Designing a minibinder for a blue copper domain

The target is a blue (type 1) copper domain-containing protein from Pseudomonadota: MRGTFRLNWERAVRDRGLLFLLAGALSMPAEAMAATYVVVIEQMRFEPPALTVTRGDRVVWVNKDLFPHTATADKKSFDSHDISPDASWSYVARDAGSYAYSCTLHPTMHAILNVR

The starting binder has 81 residues: QSAEETARRAARDLSDAEARWARRNPNPTREEREAQQERALGQLGLMLAEAMARANPEEKILFILLYLYLKKYLIIFFASQ

In silico complex, binder last:
Amino acid sequence: MRGTFRLNWERAVRDRGLLFLLAGALSMPAEAMAATYVVVIEQMRFEPPALTVTRGDRVVWVNKDLFPHTATADKKSFDSHDISPDASWSYVARDAGSYAYSCTLHPTMHAILNVR
Amino acid sequence: QSAEETARRAARDLSDAEARWARRNPNPTREEREAQQERALGQLGLMLAEAMARANPEEKILFILLYLYLKKYLIIFFASQ
């Protein structure tokens, strides 16, 4: 019935805000909903290798390789640990900054997450 | 991570990948087996090329031998499916 964005908002406004969400279904502001971005891990690469998101947005890494990978920031501000084949890992970007990251199992795999 | 630890991890990860594939594909066709074998061998090559880029000469020899060993493992594994 509802997409991922509506479900996230339901939790935030659960008791008192559910009525607000239902009454506001006519005008629910799209700009208040966090966006979700996908980074595909395939062929020993992160795609896209550079991604820019806004604070509050969600990033999902999807591993399409036969081997496990990680998405681990160089300064450890995030670390997925092993993302098994066909699995995914989700991260909400809360702090603005530029975050170089790599796979710790395959350190020549590099990417950048920019958070505005 | 030492070259020996890298080699053991690569072997374990490959074995796990093929076990997962076999569970998901209990009665594969010949075409499905050959396609998965080709995919697995290609990804093994990419993974070992990454390891080779960081390796000293002695470690490169280890990884070449590992590649030949795991290639044989894949051929035997998929022949048994």
């Amino acid at each position: 019935m509802r997409g991922t964005f509506r479900l996230n908002w339901e939790r935030a406004v659960r008791d008192r805000g559910l009525l607000f969400l239902l009454a506001g279904a006519l005008s629910m502001p799209a700009e208040a909903m966090a966006a979700t971005y996908v980074v595909v891990i395939e062929q020993m690469r992160f795609e896209p290798p550079a991604l820019t998101v806004t604070r509050g947005d969600r990033v999902v890494w999807v591993n399409k390789d036969l081997f496990p990978h990680t998405a681990t920031a160089d300064k450890k501000s995030f670390d997925s640990h092993d993302i098994s084949p066909d699995a995914s890992w989700s991260y909400v970007a809360r702090d603005a900054g530029s975050y170089a990251y790599s796979c710790t199992l395959h350190p020549t795999m590099h990417a950048i997450l920019n958070v505005r | 991570q030492s070259a020996e630890e890298t080699a053991r991890r690569a072997a374990r990860d490959l074995s796990d990948a093929e076990a997962r594939w076999a569970r998901r594909n209990p009665n594969p066709t010949r075409e499905e087996r050959e396609a998965q074998q080709e995919r697995a061998l290609g990804q093994l090559g990419l993974m070992l090329a990454e390891a080779m880029a960081r390796a000293n000469p002695e470690e490169k020899i280890l990884f070449i031998l590992l590649y030949l060993y795991l290639k044989k493992y894949l051929i035997i594994f998929f022949a048994s499916q």

The site consists mostly of target loops. Binder helix 1 lies against target Leu66, Phe67, Pro68, Pro85 and Leu105, and forms a salt bridge to Asp86 on a strand. Helix 2 meets target Gln43, Met44, Lys64 through Phe67, Pro107 and Thr108.

All structures and outcomes here come from computation, not from experiment. Each mutant carries one replacement in the binder and is compared with the reference, the best design so far.

Binder Asp13, in helix 1, rests against target Phe67 and Pro68. Good or bad for predicted binding: Asp13Tyr?

Prediction: Very bad. No reliable bound arrangement emerges, perhaps because the ring cannot fit against this loop.

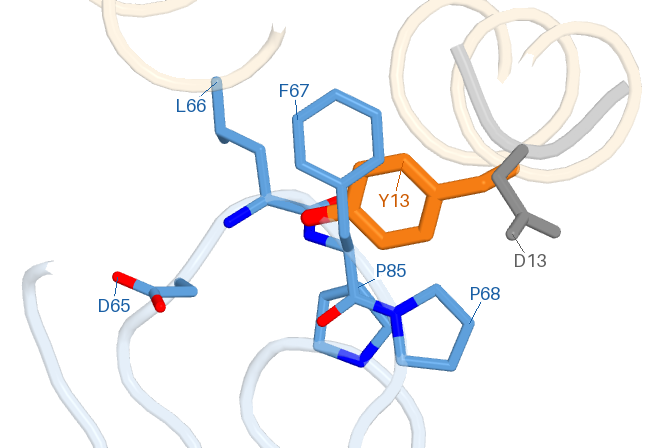
Asp13Tyr overlaid on the reference pose near target Phe67 and Pro68, with the old side chain gray, the new one orange and target residues blue. Each close-up shows one of several predicted models, with close polar atoms joined by dashes; some don't hold up in repeat predictions, and the text doesn't count them.

Binder Arg39, in helix 2, touches target Leu66 and hydrogen-bonds to the Lys64 backbone. Is Arg39Leu expected to lose or gain affinity relative to the reference?

Prediction: Neither. Leucine keeps the Leu66 contact without the hydrogen bond, which therefore seems dispensable.

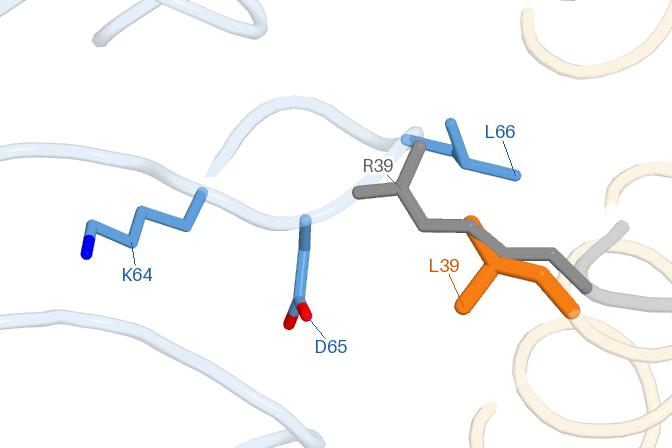
Arg39Leu beside target Lys64, Asp65 and Leu66.

Binder Arg54, in helix 2, lies against target Pro107. Would Arg54Phe make the modelled binding any different from the reference?

Prediction: No, essentially the same. The ring meets target Thr108 instead, apparently an even trade.

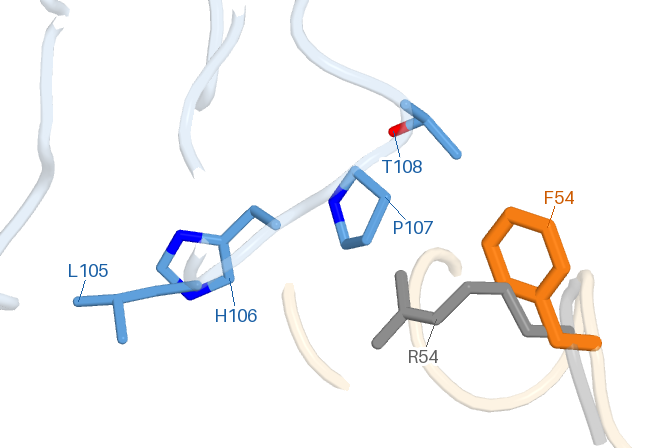
Arg54Phe beside target Pro107 and Thr108.

Arg54Val puts a small branched side chain in place of that same arginine on target Pro107. Good or bad for predicted binding?

Prediction: Neither good nor bad. Valine only grazes target Thr108, suggesting that the arginine's contact adds little here.

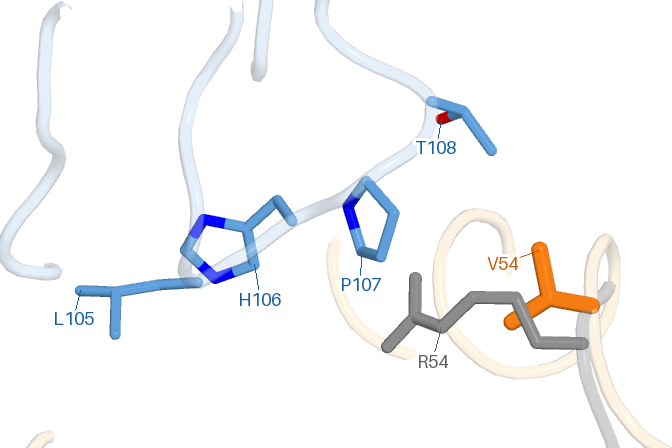
Arg54Val with target Leu105 through Thr108.

Binder Glu50, in helix 2, touches and hydrogen-bonds to target Thr108. Does Glu50Asp lose or gain computed affinity?

Prediction: It gains a great deal and becomes the reference. Aspartate hydrogen-bonds to both the side chain and backbone of Thr108, and also contacts target Met44 and His106. Being one carbon shorter probably seats the carboxylate more snugly against this loop.

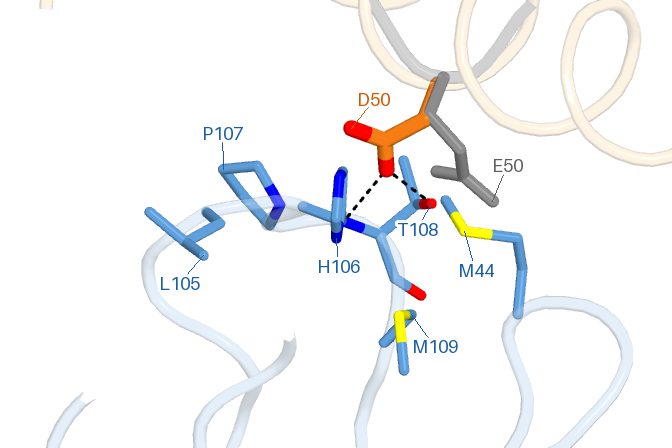
Glu50Asp among target Met44, His106 and Thr108.

Binder Asp13 still sits against target Phe67 and Pro68. Would Asp13Phe change how strongly the binder is predicted to bind?

Prediction: Yes, it binds far more weakly, and its placement is uncertain. Tyrosine and phenylalanine fare alike, which points to ring bulk or the lost charge rather than tyrosine's hydroxyl.

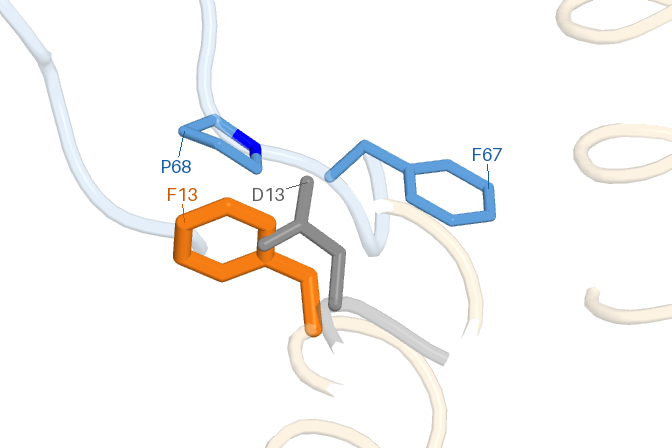
Asp13Phe beside target Phe67 and Pro68.

Binder Met47, in helix 2, contacts target Met44 and Phe67. Good or bad for modelled binding: Met47Glu?

Prediction: Neither. Glutamate keeps Phe67 and exchanges Met44 for target His106. Meanwhile, binder Arg9 trades a salt bridge with target Asp82 for a hydrogen bond to the Leu105 backbone. These changes may cancel out.

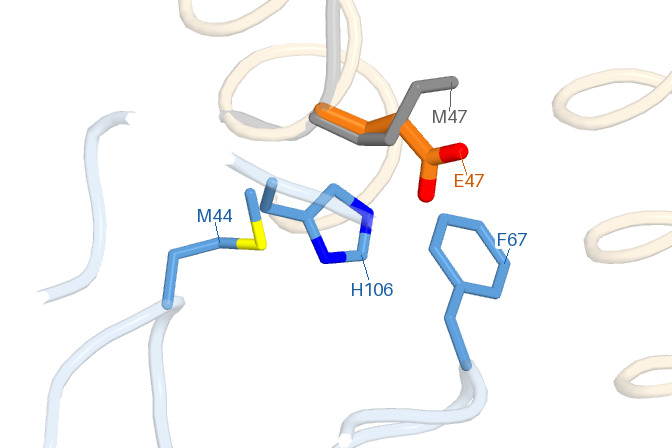
Met47Glu among target Met44, Phe67 and His106.

Binder Gly42, in helix 2, has no lasting contact with the target. Is Gly42Arg expected to lose or gain affinity?

Prediction: Neither gain nor loss. Arginine merely brushes target Gln43 and probably remains mostly in solvent.

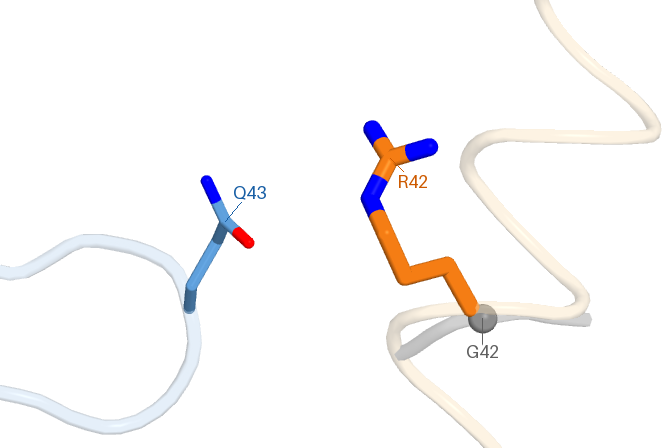
Gly42Arg near target Gln43.

Binder Asp50 touches target Met44 and His106 and hydrogen-bonds to Thr108. Would Asp50Trp alter predicted binding?

Prediction: Yes, it is far weaker, and no dependable complex emerges. Tryptophan cannot reproduce the carboxylate's hydrogen bonds and is probably too large where even glutamate trails aspartate.

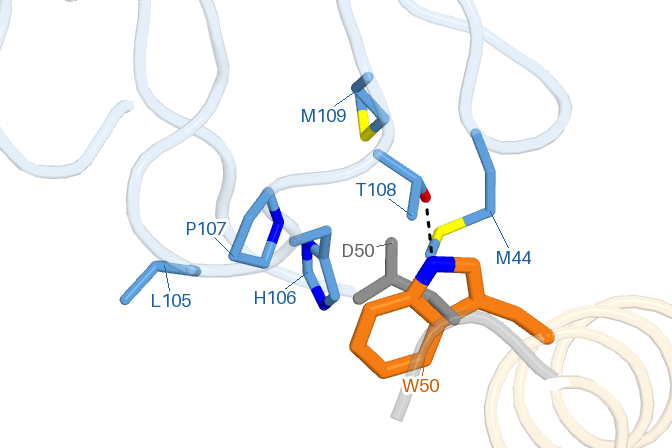
Asp50Trp with target Met44, His106 and Thr108.

Binder Ala53, in helix 2, just reaches target Thr108. Good or bad for computed binding: Ala53Arg?

Prediction: Bad. Arginine makes fuller contact with Thr108, but binder Met47 loses target Phe67. The longer side chain may disturb the packing nearby.

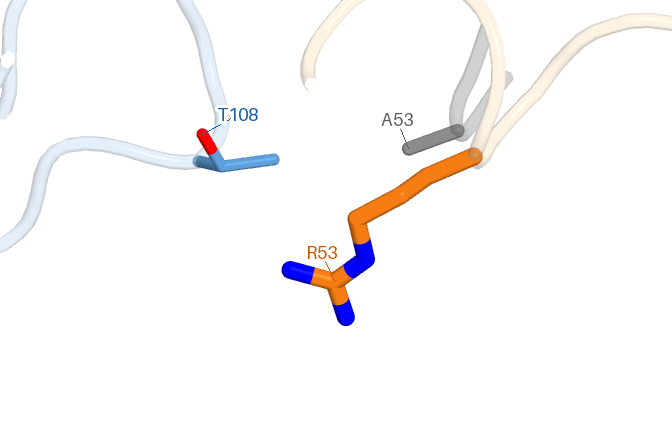
Ala53Arg beside target Thr108.

Binder Arg54 still rests on target Pro107, now with Asp50 a helical turn away. Does Arg54Val lose or gain predicted affinity in this setting?

Prediction: It gains affinity and is carried forward. Valine lies against Pro107, which binder Asp50 now touches too. The same replacement is neutral alongside Glu50, so the two shorter side chains together probably let the helix settle against the loop.

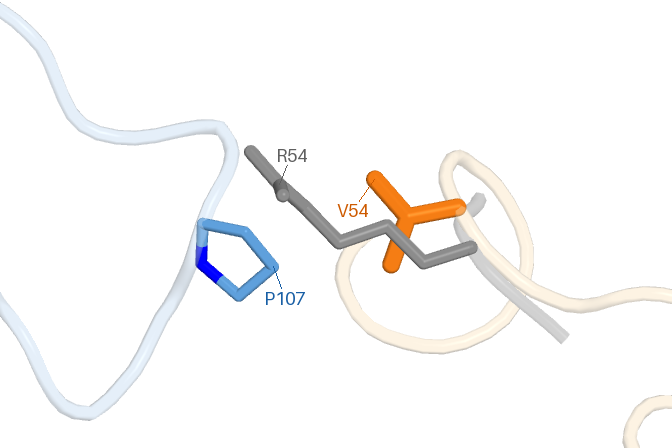
Arg54Val beside target Pro107.

Binder Leu14, in helix 1, leans on target Phe67. Would Leu14Val be expected to bind any differently from the reference?

Prediction: Yes, more strongly, and it becomes the reference. Valine keeps the Phe67 contact, while binder Asp13 loses its own. A smaller hydrophobic group may ease crowding, though the contacts alone do not explain the gain.

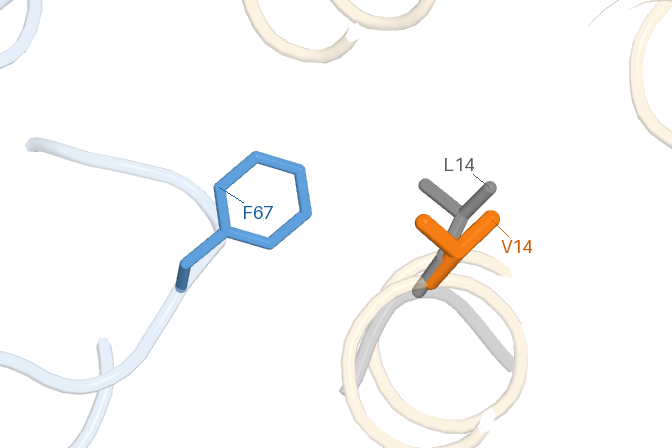
Leu14Val beside target Phe67.

Binder Arg9, in helix 1, touches target Leu105 and forms a salt bridge with Asp82. Good or bad for predicted binding: Arg9Lys?

Prediction: Bad. Lysine retains Leu105 but loses the bridge, with no hydrogen bond in exchange. Arginine's reach and hydrogen-bonding capacity seem to matter beyond its charge.

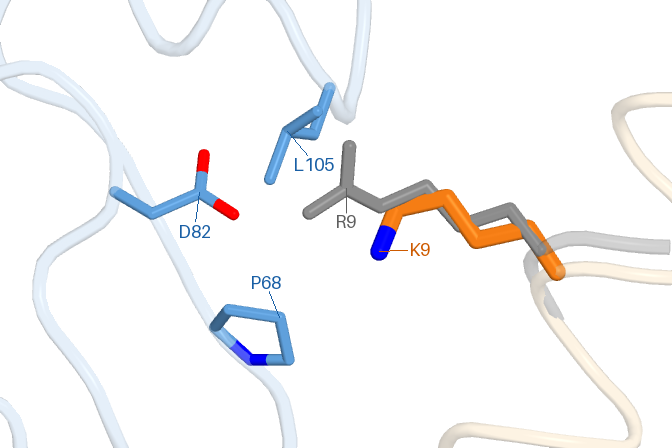
Arg9Lys with target Pro68, Asp82 and Leu105.

Binder Ala40, in helix 2, grazes target Leu66. Does Ala40Leu lose or gain modelled affinity?

Prediction: Neither. Leucine contacts target Leu66 and Phe67, and binder Asp13 regains Phe67. Binder Arg9 swaps its bridge to target Asp82 for a hydrogen bond to the Leu105 backbone. The added packing apparently brings no net benefit.

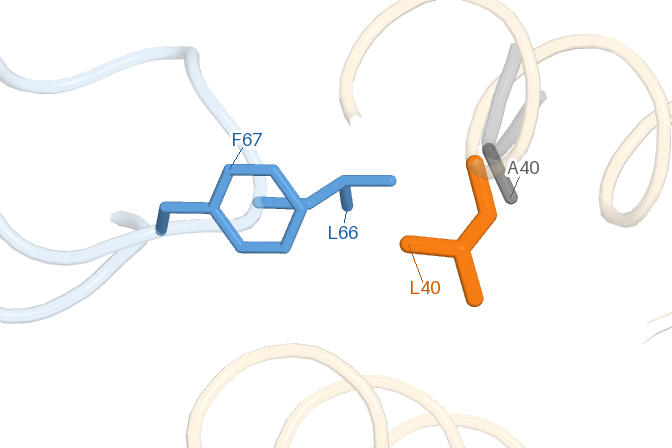
Ala40Leu beside target Leu66 and Phe67.

The reference keeps Ala40, lightly touching target Leu66. Would Ala40Arg make a difference to computed binding?

Prediction: Yes, it is far weaker, although arginine lies against Leu66. Since leucine is tolerated, the likely cost is a long, charged side chain beside a hydrophobic surface.

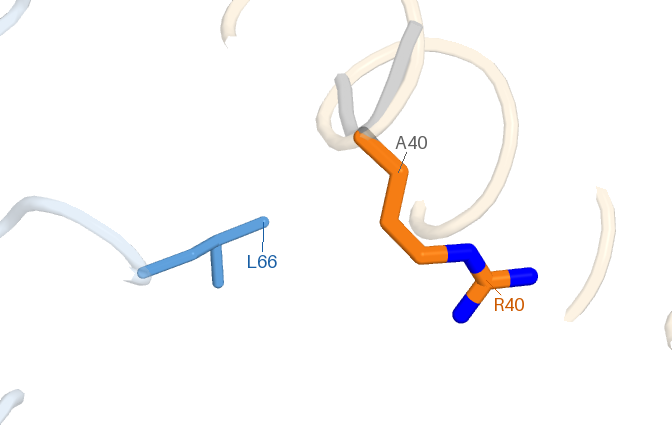
Ala40Arg beside target Leu66.

Binder Ala10, in helix 1, makes no consistent target contact. Good or bad for predicted binding: Ala10Tyr?

Prediction: Good, and it is kept. Tyrosine rests on target His106 and hydrogen-bonds to the Leu105 backbone. Binder Arg9 bonds to that backbone too, releasing target Asp82, while binder Met47 gains target Met44 and His106. The ring probably fills unused space, anchored by its hydroxyl.

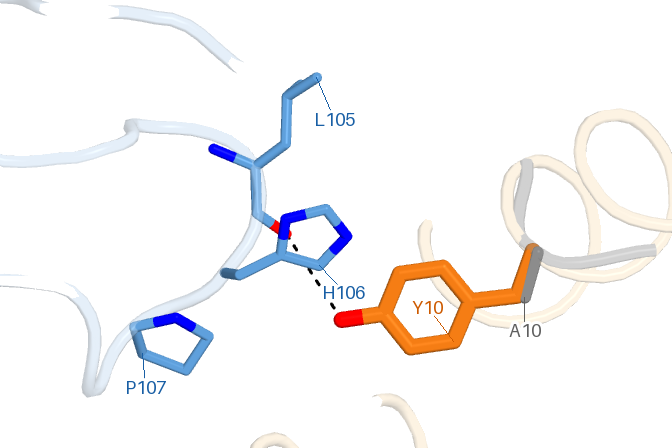
Ala10Tyr with target Leu105, His106 and Pro107.

The best design combines Ala10Tyr, Leu14Val, Glu50Asp and Arg54Val, has a confidently modelled interface, and is predicted to bind far better than the start: QSAEETARRYARDVSDAEARWARRNPNPTREEREAQQERALGQLGLMLADAMAVANPEEKILFILLYLYLKKYLIIFFASQ

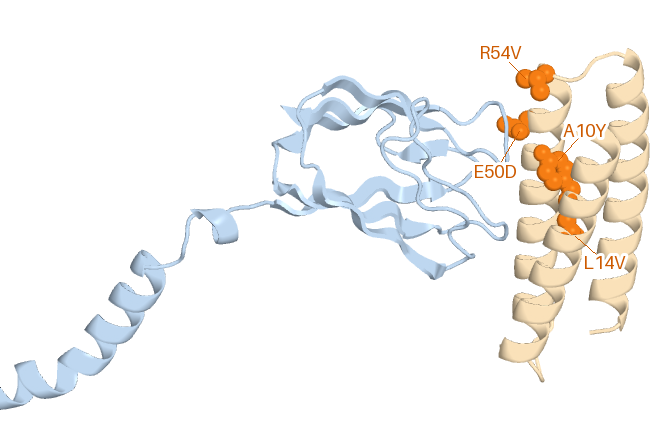
The final complex, with the target pale blue, the binder pale orange and side chains that differ from the start as orange spheres.

Along the target loop from Leu105 to Thr108, the predictions favor a short carboxylate at binder position 50, valine at 54 when paired with that aspartate, tyrosine at 10 and arginine over lysine at 9. Against target Phe67, they favor compact, hydrophobic valine at binder position 14. Binder Gln43 hydrogen-bonds to target Asp65 and Leu66, and binder Arg24 pairs with target Asp86, though neither binder position is tested by replacement.

The predictions argue against aromatic rings at binder positions 13 and 50, where aspartate does best, and against arginine at 40 or 53. Overall, they favor close fit and well-placed hydrogen bonds over added contact alone.